# Minibinder design against bacilliredoxin BH1716

A loop cysteine, separated from a second cysteine by a single glycine, is the most distinctive residue of this site on bacilliredoxin BH1716 from Halalkalibacterium halodurans. The starting design is a helical minibinder of 64 residues. All structures and effects on binding described here are computed, and none is measured in an experiment.

Target sequence: MSMHYEDYMRQVVEPMRRELTERGFKELLTPEEVEQYMESAEGTTLVVINSVCGCAAGLARPAAVTSLAHDKHPDHLVTVFAGQEKEATAKMREYLAPNPPSSPSMALFKGKELVHFIPREEIEGAEPEALIRRLAMAYNEHCE

Starting binder sequence: HFSKKELEIIEKILAKTQDRFMMKPQEMRFSGKASKEEIEKVFEKYLIVKDARSIVKRMLKAMQ

Computed backbone of the complex, before any changes:
Amino acid sequence: MSMHYEDYMRQVVEPMRRELTERGFKELLTPEEVEQYMESAEGTTLVVINSVCGCAAGLARPAAVTSLAHDKHPDHLVTVFAGQEKEATAKMREYLAPNPPSSPSMALFKGKELVHFIPREEIEGAEPEALIRRLAMAYNEHCE
Amino acid sequence: HFSKKELEIIEKILAKTQDRFMMKPQEMRFSGKASKEEIEKVFEKYLIVKDARSIVKRMLKAMQ
């Protein structure tokens, strides 16, 4: 029995979700869940746009998780998975306008106000420590 | 008989190609226009690229 694409993706995606959910990220799986969260959001939120790509695995997810050790950090952690929950991701991207679609990416919100955005182009090829420091500096400026 | 530098370049190219072929079947599936057979053919290319990259990574490790 050959391994089909859908079976393979199911196997590899679940650990990628757990990298974030086991560290306190809430997965938003539908556009209704995204809208419900964002329209009621208070305080600061870190959003991770998750992805199966290598720079998400090597940089975005580890940096997001490691940054949470910082003294000041977001009140809330949420994630949408680009390419898995297409509609939820598209809804989240409405709150990221006018930034073009980018995955992986990371966003810090104060309420519904986008206050820091790190697109794929600034993740891919970055030094891990520089990416963590950038997040920590955003937390220092916007989080309590 | 590739140099270490040449293998590093090849590995980077394969890494980007691997990511593209991992994501392409997903895009094809969500478009609703690609058949299951077409999706599986692209996934087969992903598996070939993944294996090729694994070979290059082993060669690089042996040169350390």

Each variant is made from the template, meaning the best design so far, and compared with it. Replacements are always in the binder, and target residues are identified as such.

## Along the binder's helices

The first variant, E40G/Y46F, removes the side chain of Glu40 and the hydroxyl of Tyr46, both in the second helix. The starting design has no reliable placement on the target, so none of its residues has assignable contacts. This variant is a poorer predicted binder, and its position is also uncertain. Glycine may destabilize the helix, but its effect cannot be separated from that of the missing hydroxyl.

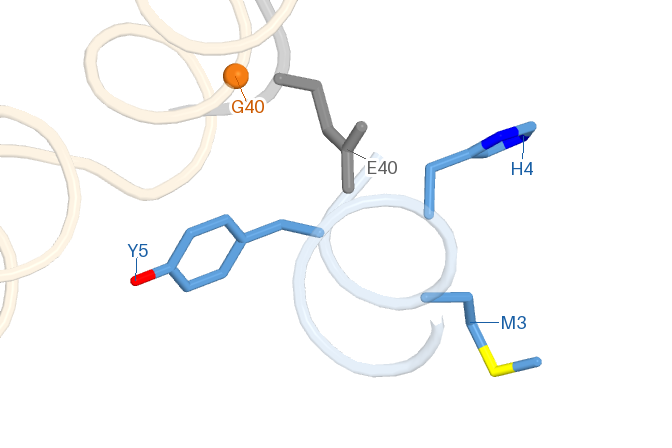
E40G is shown near target Met3, His4 and Tyr5, with the old side chain gray, the new one orange and target residues blue. These views use one predicted model apiece and draw its polar contacts as dashes; the text follows the consensus of the predictions, so the two can differ.

R29H/E40Q/F43Y shortens Arg29 to histidine, neutralizes Glu40 and adds a hydroxyl to Phe43. The result is a poorer predicted binder. With no dependable pose, there are no contacts to explain the decline.

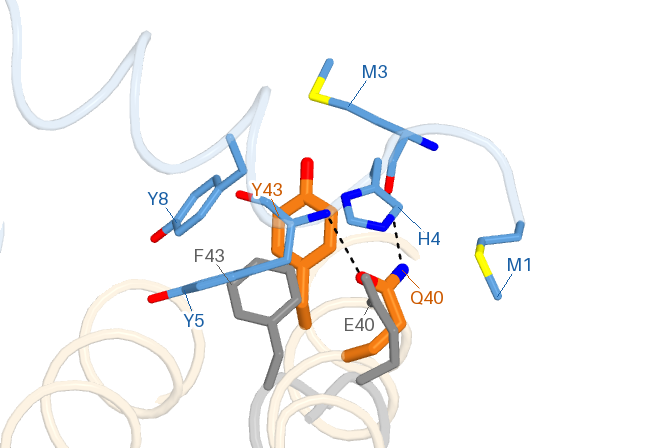
F43Y and E40Q appear with target Met3, His4, Tyr5 and Tyr8.

In D19W/I39Y, large aromatic rings replace Asp19 in the first helix and Ile39 in the second. Predicted binding is poorer, and the placement stays unresolved. The added bulk or the lost charge could be responsible.

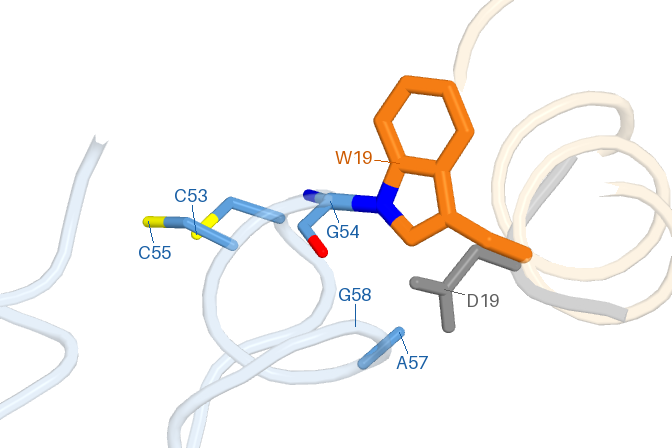
D19W is drawn beside target Cys53, Gly54 and Cys55, with the old binder overlaid on the new pose.

P25A/Y46A puts alanine in place of both Pro25 and Tyr46. The pair makes a poorer predicted binder, again without a settled position. Removing a proline usually helps a helix, so losing the tyrosine ring is the more plausible cost.

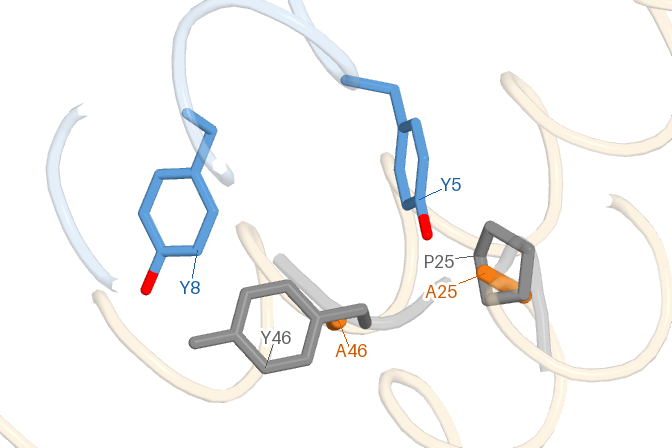
P25A and Y46A are shown with target Tyr5 and Tyr8.

Q26M/Y46M exchanges polar Gln26 and aromatic Tyr46 for flexible, hydrophobic methionines. It is a poorer predicted binder whose contacts cannot be assigned. Every variant altering Tyr46 has so far lost ground, though always with a second replacement present.

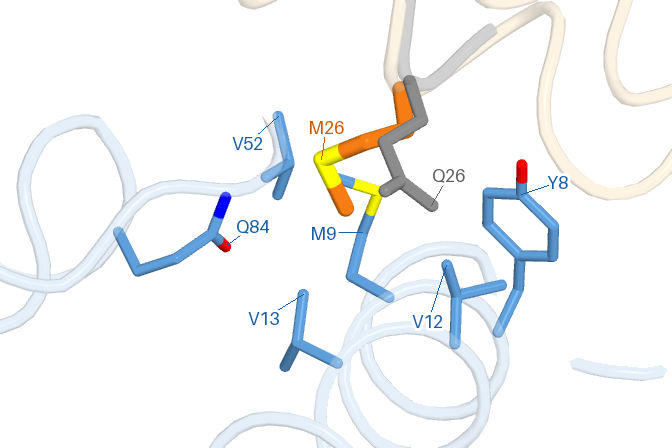
Q26M appears near target Tyr8, Met9 and Val52, with the old binder superimposed on the new pose.

P25V/E37R replaces Pro25 with valine and reverses the charge of Glu37. Predicted binding is essentially unchanged, and the pose remains in doubt. Removing the proline is evidently not enough in this combination, perhaps because branched valine is itself a modest helix former.

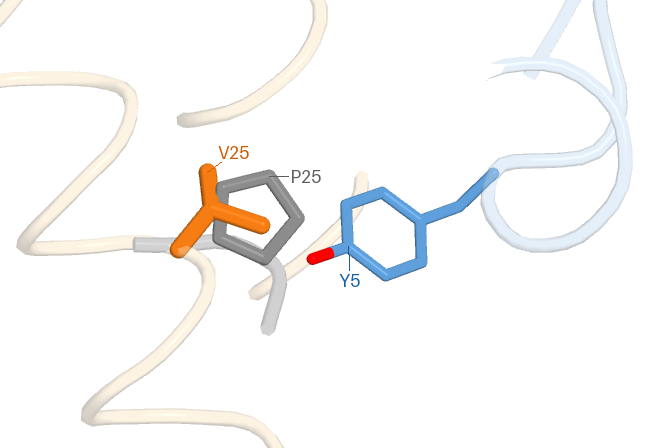
P25V is shown beside target Tyr5.

K5E/E37R reverses the charges of the binder's Lys5 and Glu37. As a predicted binder, it is level with the template. No trustworthy placement emerges, and the starting design remains the template.

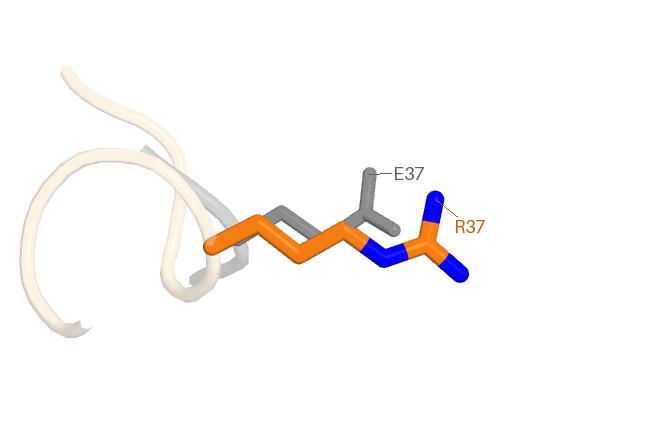
E37R is shown with no target residue near enough to draw.

M22K/Q26Y/F43Y puts a charge in place of Met22, a ring in place of Gln26 and a hydroxyl on Phe43. This gives a poorer predicted binder with no reliable contacts. Both variants containing F43Y have fared badly, but neither isolates it.

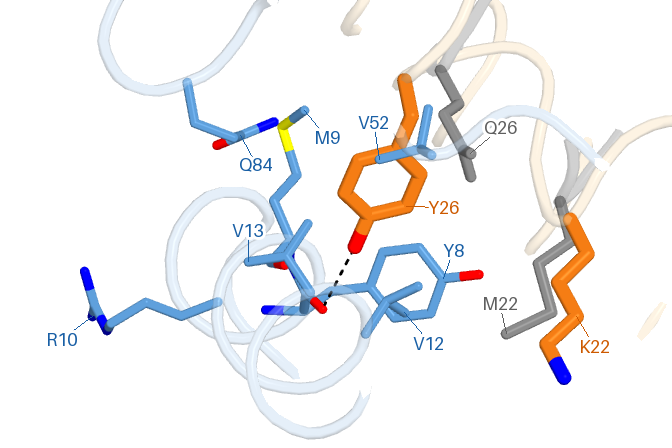
Q26Y and M22K appear with target Tyr8, Met9 and Val52, with the old binder overlaid on the new pose.

## The side facing the target's N-terminus

K12R/P25A/E40D changes Lys12 to arginine, Pro25 to alanine and Glu40 to the shorter aspartate, all at positions without known partners. It is a slightly better predicted binder and becomes the template. The model now places the binder: Ala25 rests against target Tyr5, while Asp40 lies against target His4 and hydrogen bonds both to it and to the backbone of target Tyr5. Arg12 makes no consistent contact. Alanine probably regularizes the first helix, and aspartate may hold its carboxylate at a more suitable distance than glutamate does.

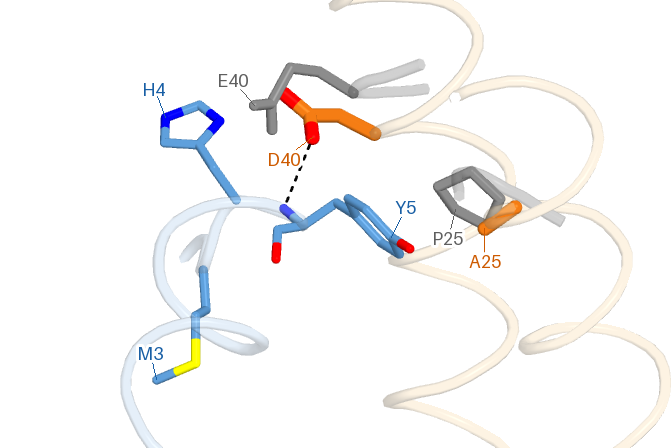
E40D and P25A are drawn with target Met3, His4 and Tyr5.

A25P/D40E restores the starting residues where Ala25 meets target Tyr5 and Asp40 engages target His4 and Tyr5. The reversal yields a poorer predicted binder, and the defined pose disappears. Since Arg12 is still present, the earlier gain seems to depend on Ala25, Asp40 or both.

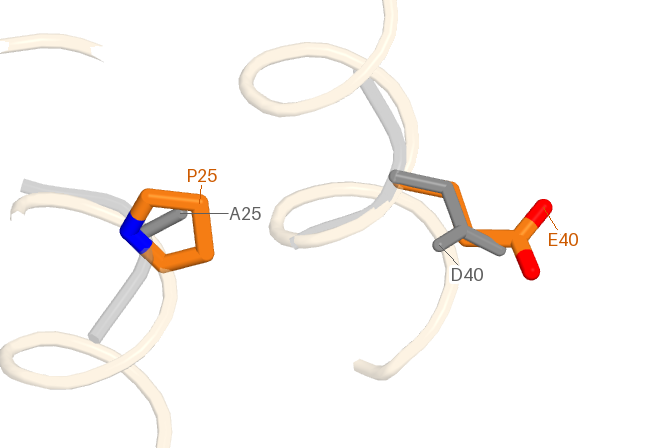
D40E and A25P are shown with the old binder overlaid on the new pose and no target residue close enough to draw.

T17A/A25M/Q26E alters Thr17, which has no steady partner, along with Ala25 and Gln26, which both touch target Tyr5. Predicted binding is about the same, and the template stays. The placement becomes uncertain, however. A longer side chain or a new charge beside the target's ring might unsettle it, but no contacts are available to explain the even outcome.

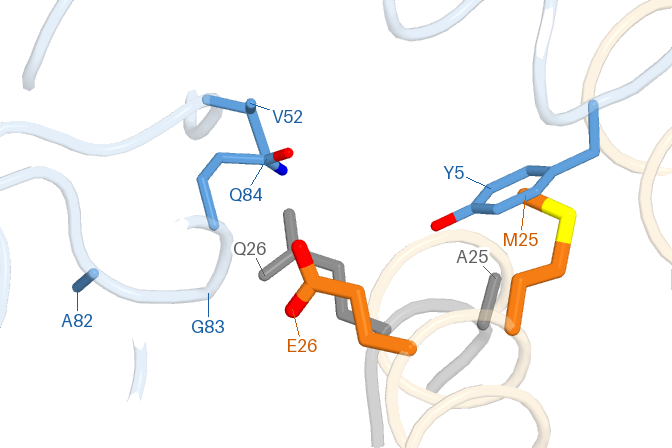
Q26E and A25M appear with target Tyr5, Val52, Gly83 and Gln84.

## The target's cysteine motif and the flanking patches

F30H/E44D replaces Phe30, which lies against target Gly83 and Lys86, and Glu44, which has no consistent contact. The variant is neither a better nor a poorer predicted binder and is not kept. His30 retains both neighbors and hydrogen bonds to the backbone of target Gly83, while Asp44 bonds to target Ser2. Elsewhere, Lys36 gains a hydrogen bond to target His4 and Leu47 meets target Met3, but Gln26 leaves target Tyr5. The new polar contacts may do little more than replace bonds to water.

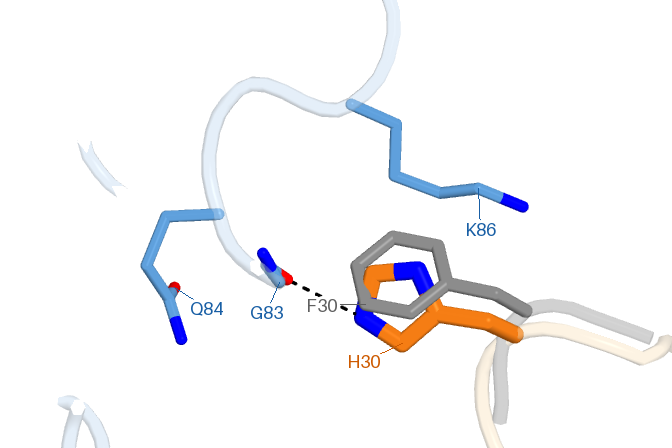
F30H is shown with target Gly83, Gln84 and Lys86.

A15M/E44D lengthens Ala15 and shortens Glu44, neither of which steadily touches the target. A better predicted binder results, and both replacements are carried forward. Met15 reaches target Gly54 and Cys55, whereas Asp44 finds no regular partner. Arg12 and Asp19 gain hydrogen bonds to the backbones of target Glu124 and Cys55, respectively. Methionine plausibly covers a part of the cysteine motif that alanine cannot reach, although it is not tested apart from E44D.

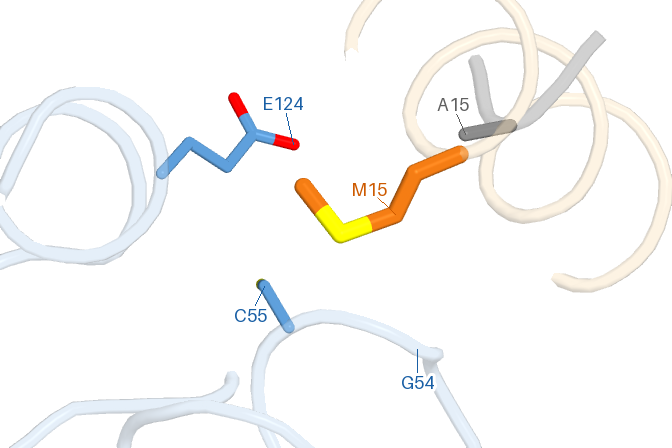
A15M is drawn with target Gly54, Cys55 and Glu124.

R12H/Q18H places histidines at Arg12, which bonds to the backbone of target Glu124, and Gln18, which only grazes target Gly54. This is a poorer predicted binder, and its position can no longer be trusted. Histidine lacks arginine's reach and most of its charge, but either replacement could account for the decline.

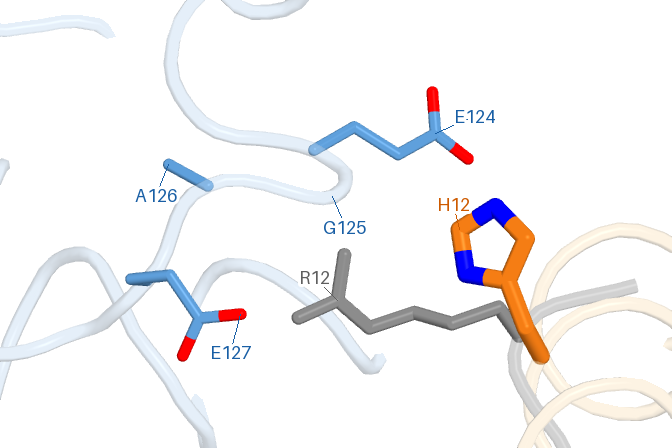
R12H appears beside target Glu124, Gly125, Ala126 and Glu127.

Q18F/F30H changes Gln18, at the fringe of target Gly54, and Phe30, against target Gly83 and Lys86. The combination is a better predicted binder and takes over as the template. Phe18 now lies against target Gly54, and His30 keeps only target Lys86. The backbone hydrogen bonds from Arg12 and Asp19 are lost, as is the contact of Met23 with target Cys53. Glycine leaves its backbone open to a flat ring, so the new packing may outweigh those losses. The earlier neutral result with F30H fits this reading without proving it.

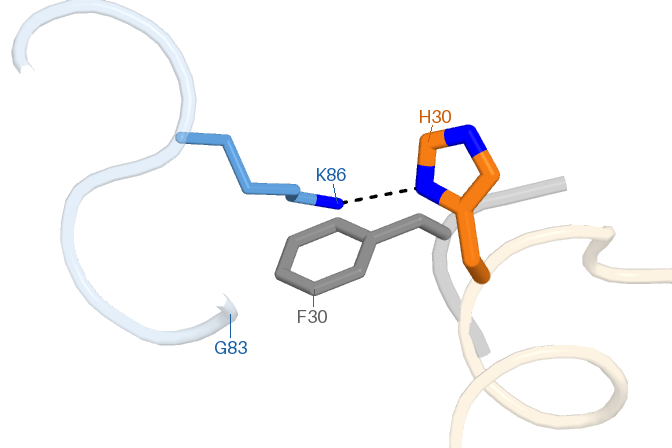
F30H is shown next to target Gly83 and Lys86.

## The rim of the interface

K16R/R29H replaces Lys16, which rests against target Glu124, and Arg29, which touches target Tyr5 and forms a salt bridge with target Glu6. Together they give a better predicted binder, and both enter the template. Arg16 keeps the same partner. His29 sits against target Tyr5 and Glu6, with a hydrogen bond replacing the salt bridge, and Gln26 gains contact with target Tyr5. A compact ring may fit here more closely than arginine. R29H also appeared in the unfavorable R29H/E40Q/F43Y, so any benefit may depend on its surroundings or be easily outweighed.

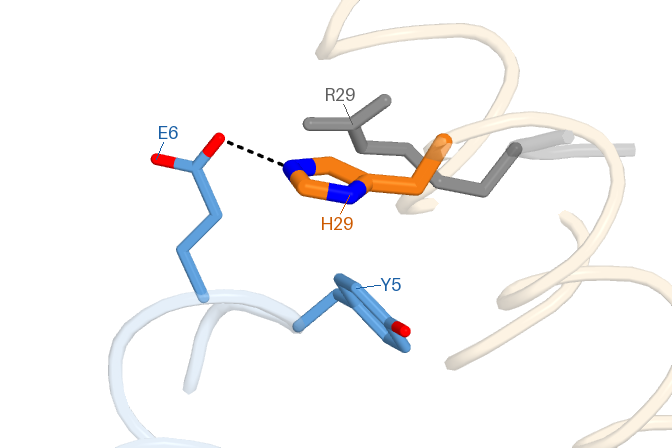
R29H is drawn with target Tyr5 and Glu6.

F18Q/Y46A removes the rings of Phe18, which covers target Gly54, and Tyr46, which both touches and hydrogen bonds to target Tyr8. The variant is a far poorer predicted binder. Neither new residue keeps a steady contact, Met22 leaves target Val52, and His29 loses its hydrogen bond to target Glu6. New contacts from Met23, Asp44 and Leu47 to target Cys53, Ser2 and Met3, respectively, do not compensate. The rings probably brace separate parts of the interface, though their individual shares are unknown.

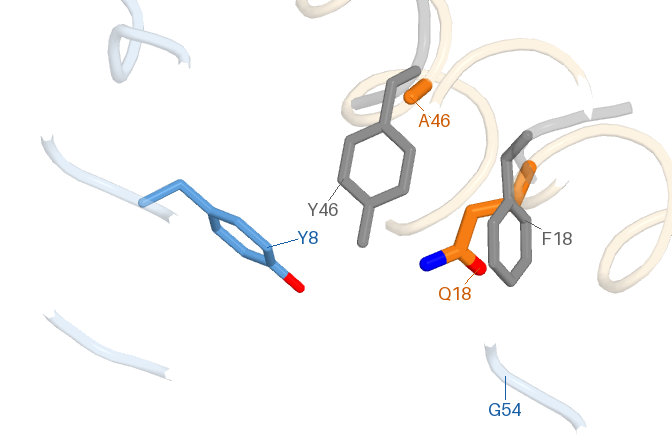
Y46A and F18Q appear with target Tyr8 and Gly54.

R12K/M23E changes Arg12, in marginal contact with target Gly125, and Met23, which brushes target Cys53 and Arg120. Predicted binding hardly moves, so the template is retained. Glu23 forms a salt bridge with target Arg120, and Lys12 just reaches target Glu127. Lys41 meets target Met1 and Leu47 meets target Tyr8, while Arg16 loses target Glu124. The salt bridge may only repay the cost of drawing its charges out of water.

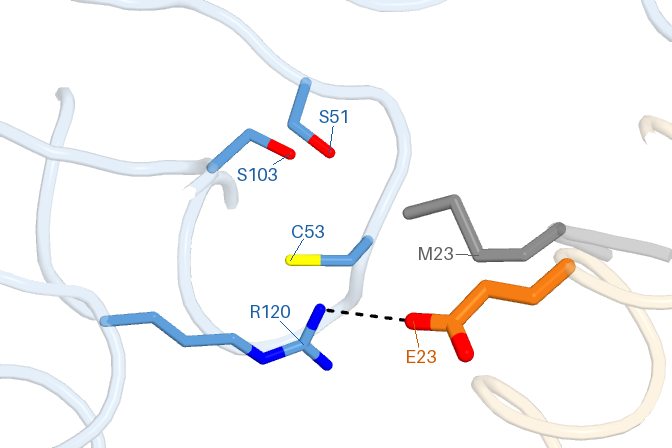
M23E is shown with target Ser51, Cys53, Ser103 and Arg120.

## The interface as a whole

The best design carries K12R/A15M/K16R/Q18F/P25A/R29H/F30H/E40D/E44D. It is a far better predicted binder than the starting design, and its interface is modelled with moderate confidence.

Final binder sequence: HFSKKELEIIERILMRTFDRFMMKAQEMHHSGKASKEEIDKVFDKYLIVKDARSIVKRMLKAMQ

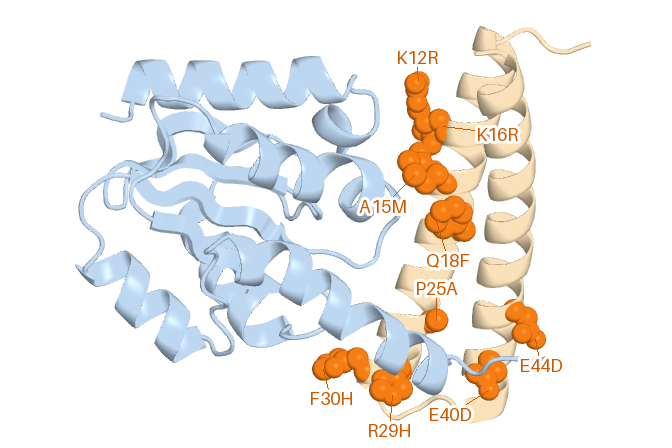
The final complex shows the target in pale blue and the binder in pale orange, with side chains that differ from the start as orange spheres.

The predictions favor a binder that covers both the target's N-terminal helix and its cysteine motif. At the N-terminal helix, the binder surrounds target Tyr5 with Ala25, Gln26, His29, Ile39 and Phe43. The favored arrangement pairs a small helix former at position 25 with a short acid at 40, which bonds to target His4 and the adjacent backbone. His29 and Lys36 supply polar partners for target Glu6. Hydrophobic Met22 and aromatic Phe43 and Tyr46 meet target Tyr8, with Tyr46 adding a hydrogen bond.

At the cysteine motif, the predictions favor a long hydrophobic side chain at binder position 15 and an aromatic ring at 18, both over target Gly54. Beside them, Asp19 touches target Cys53, bonds to the backbone of target Gly54 and pairs with target Arg120. Arg16 and His30 extend the interface to target Glu124 and Lys86.

Because the replacements come in groups, these preferences for single positions remain inferences. The predictions argue against proline at 25 combined with glutamate at 40, and most strongly against removing the rings at 18 and 46 together. Variants that add peripheral hydrogen bonds or a salt bridge through positions 23, 30 and 44 bring no clear predicted gain, so close packing over the target's tyrosines and cysteine motif deserves priority.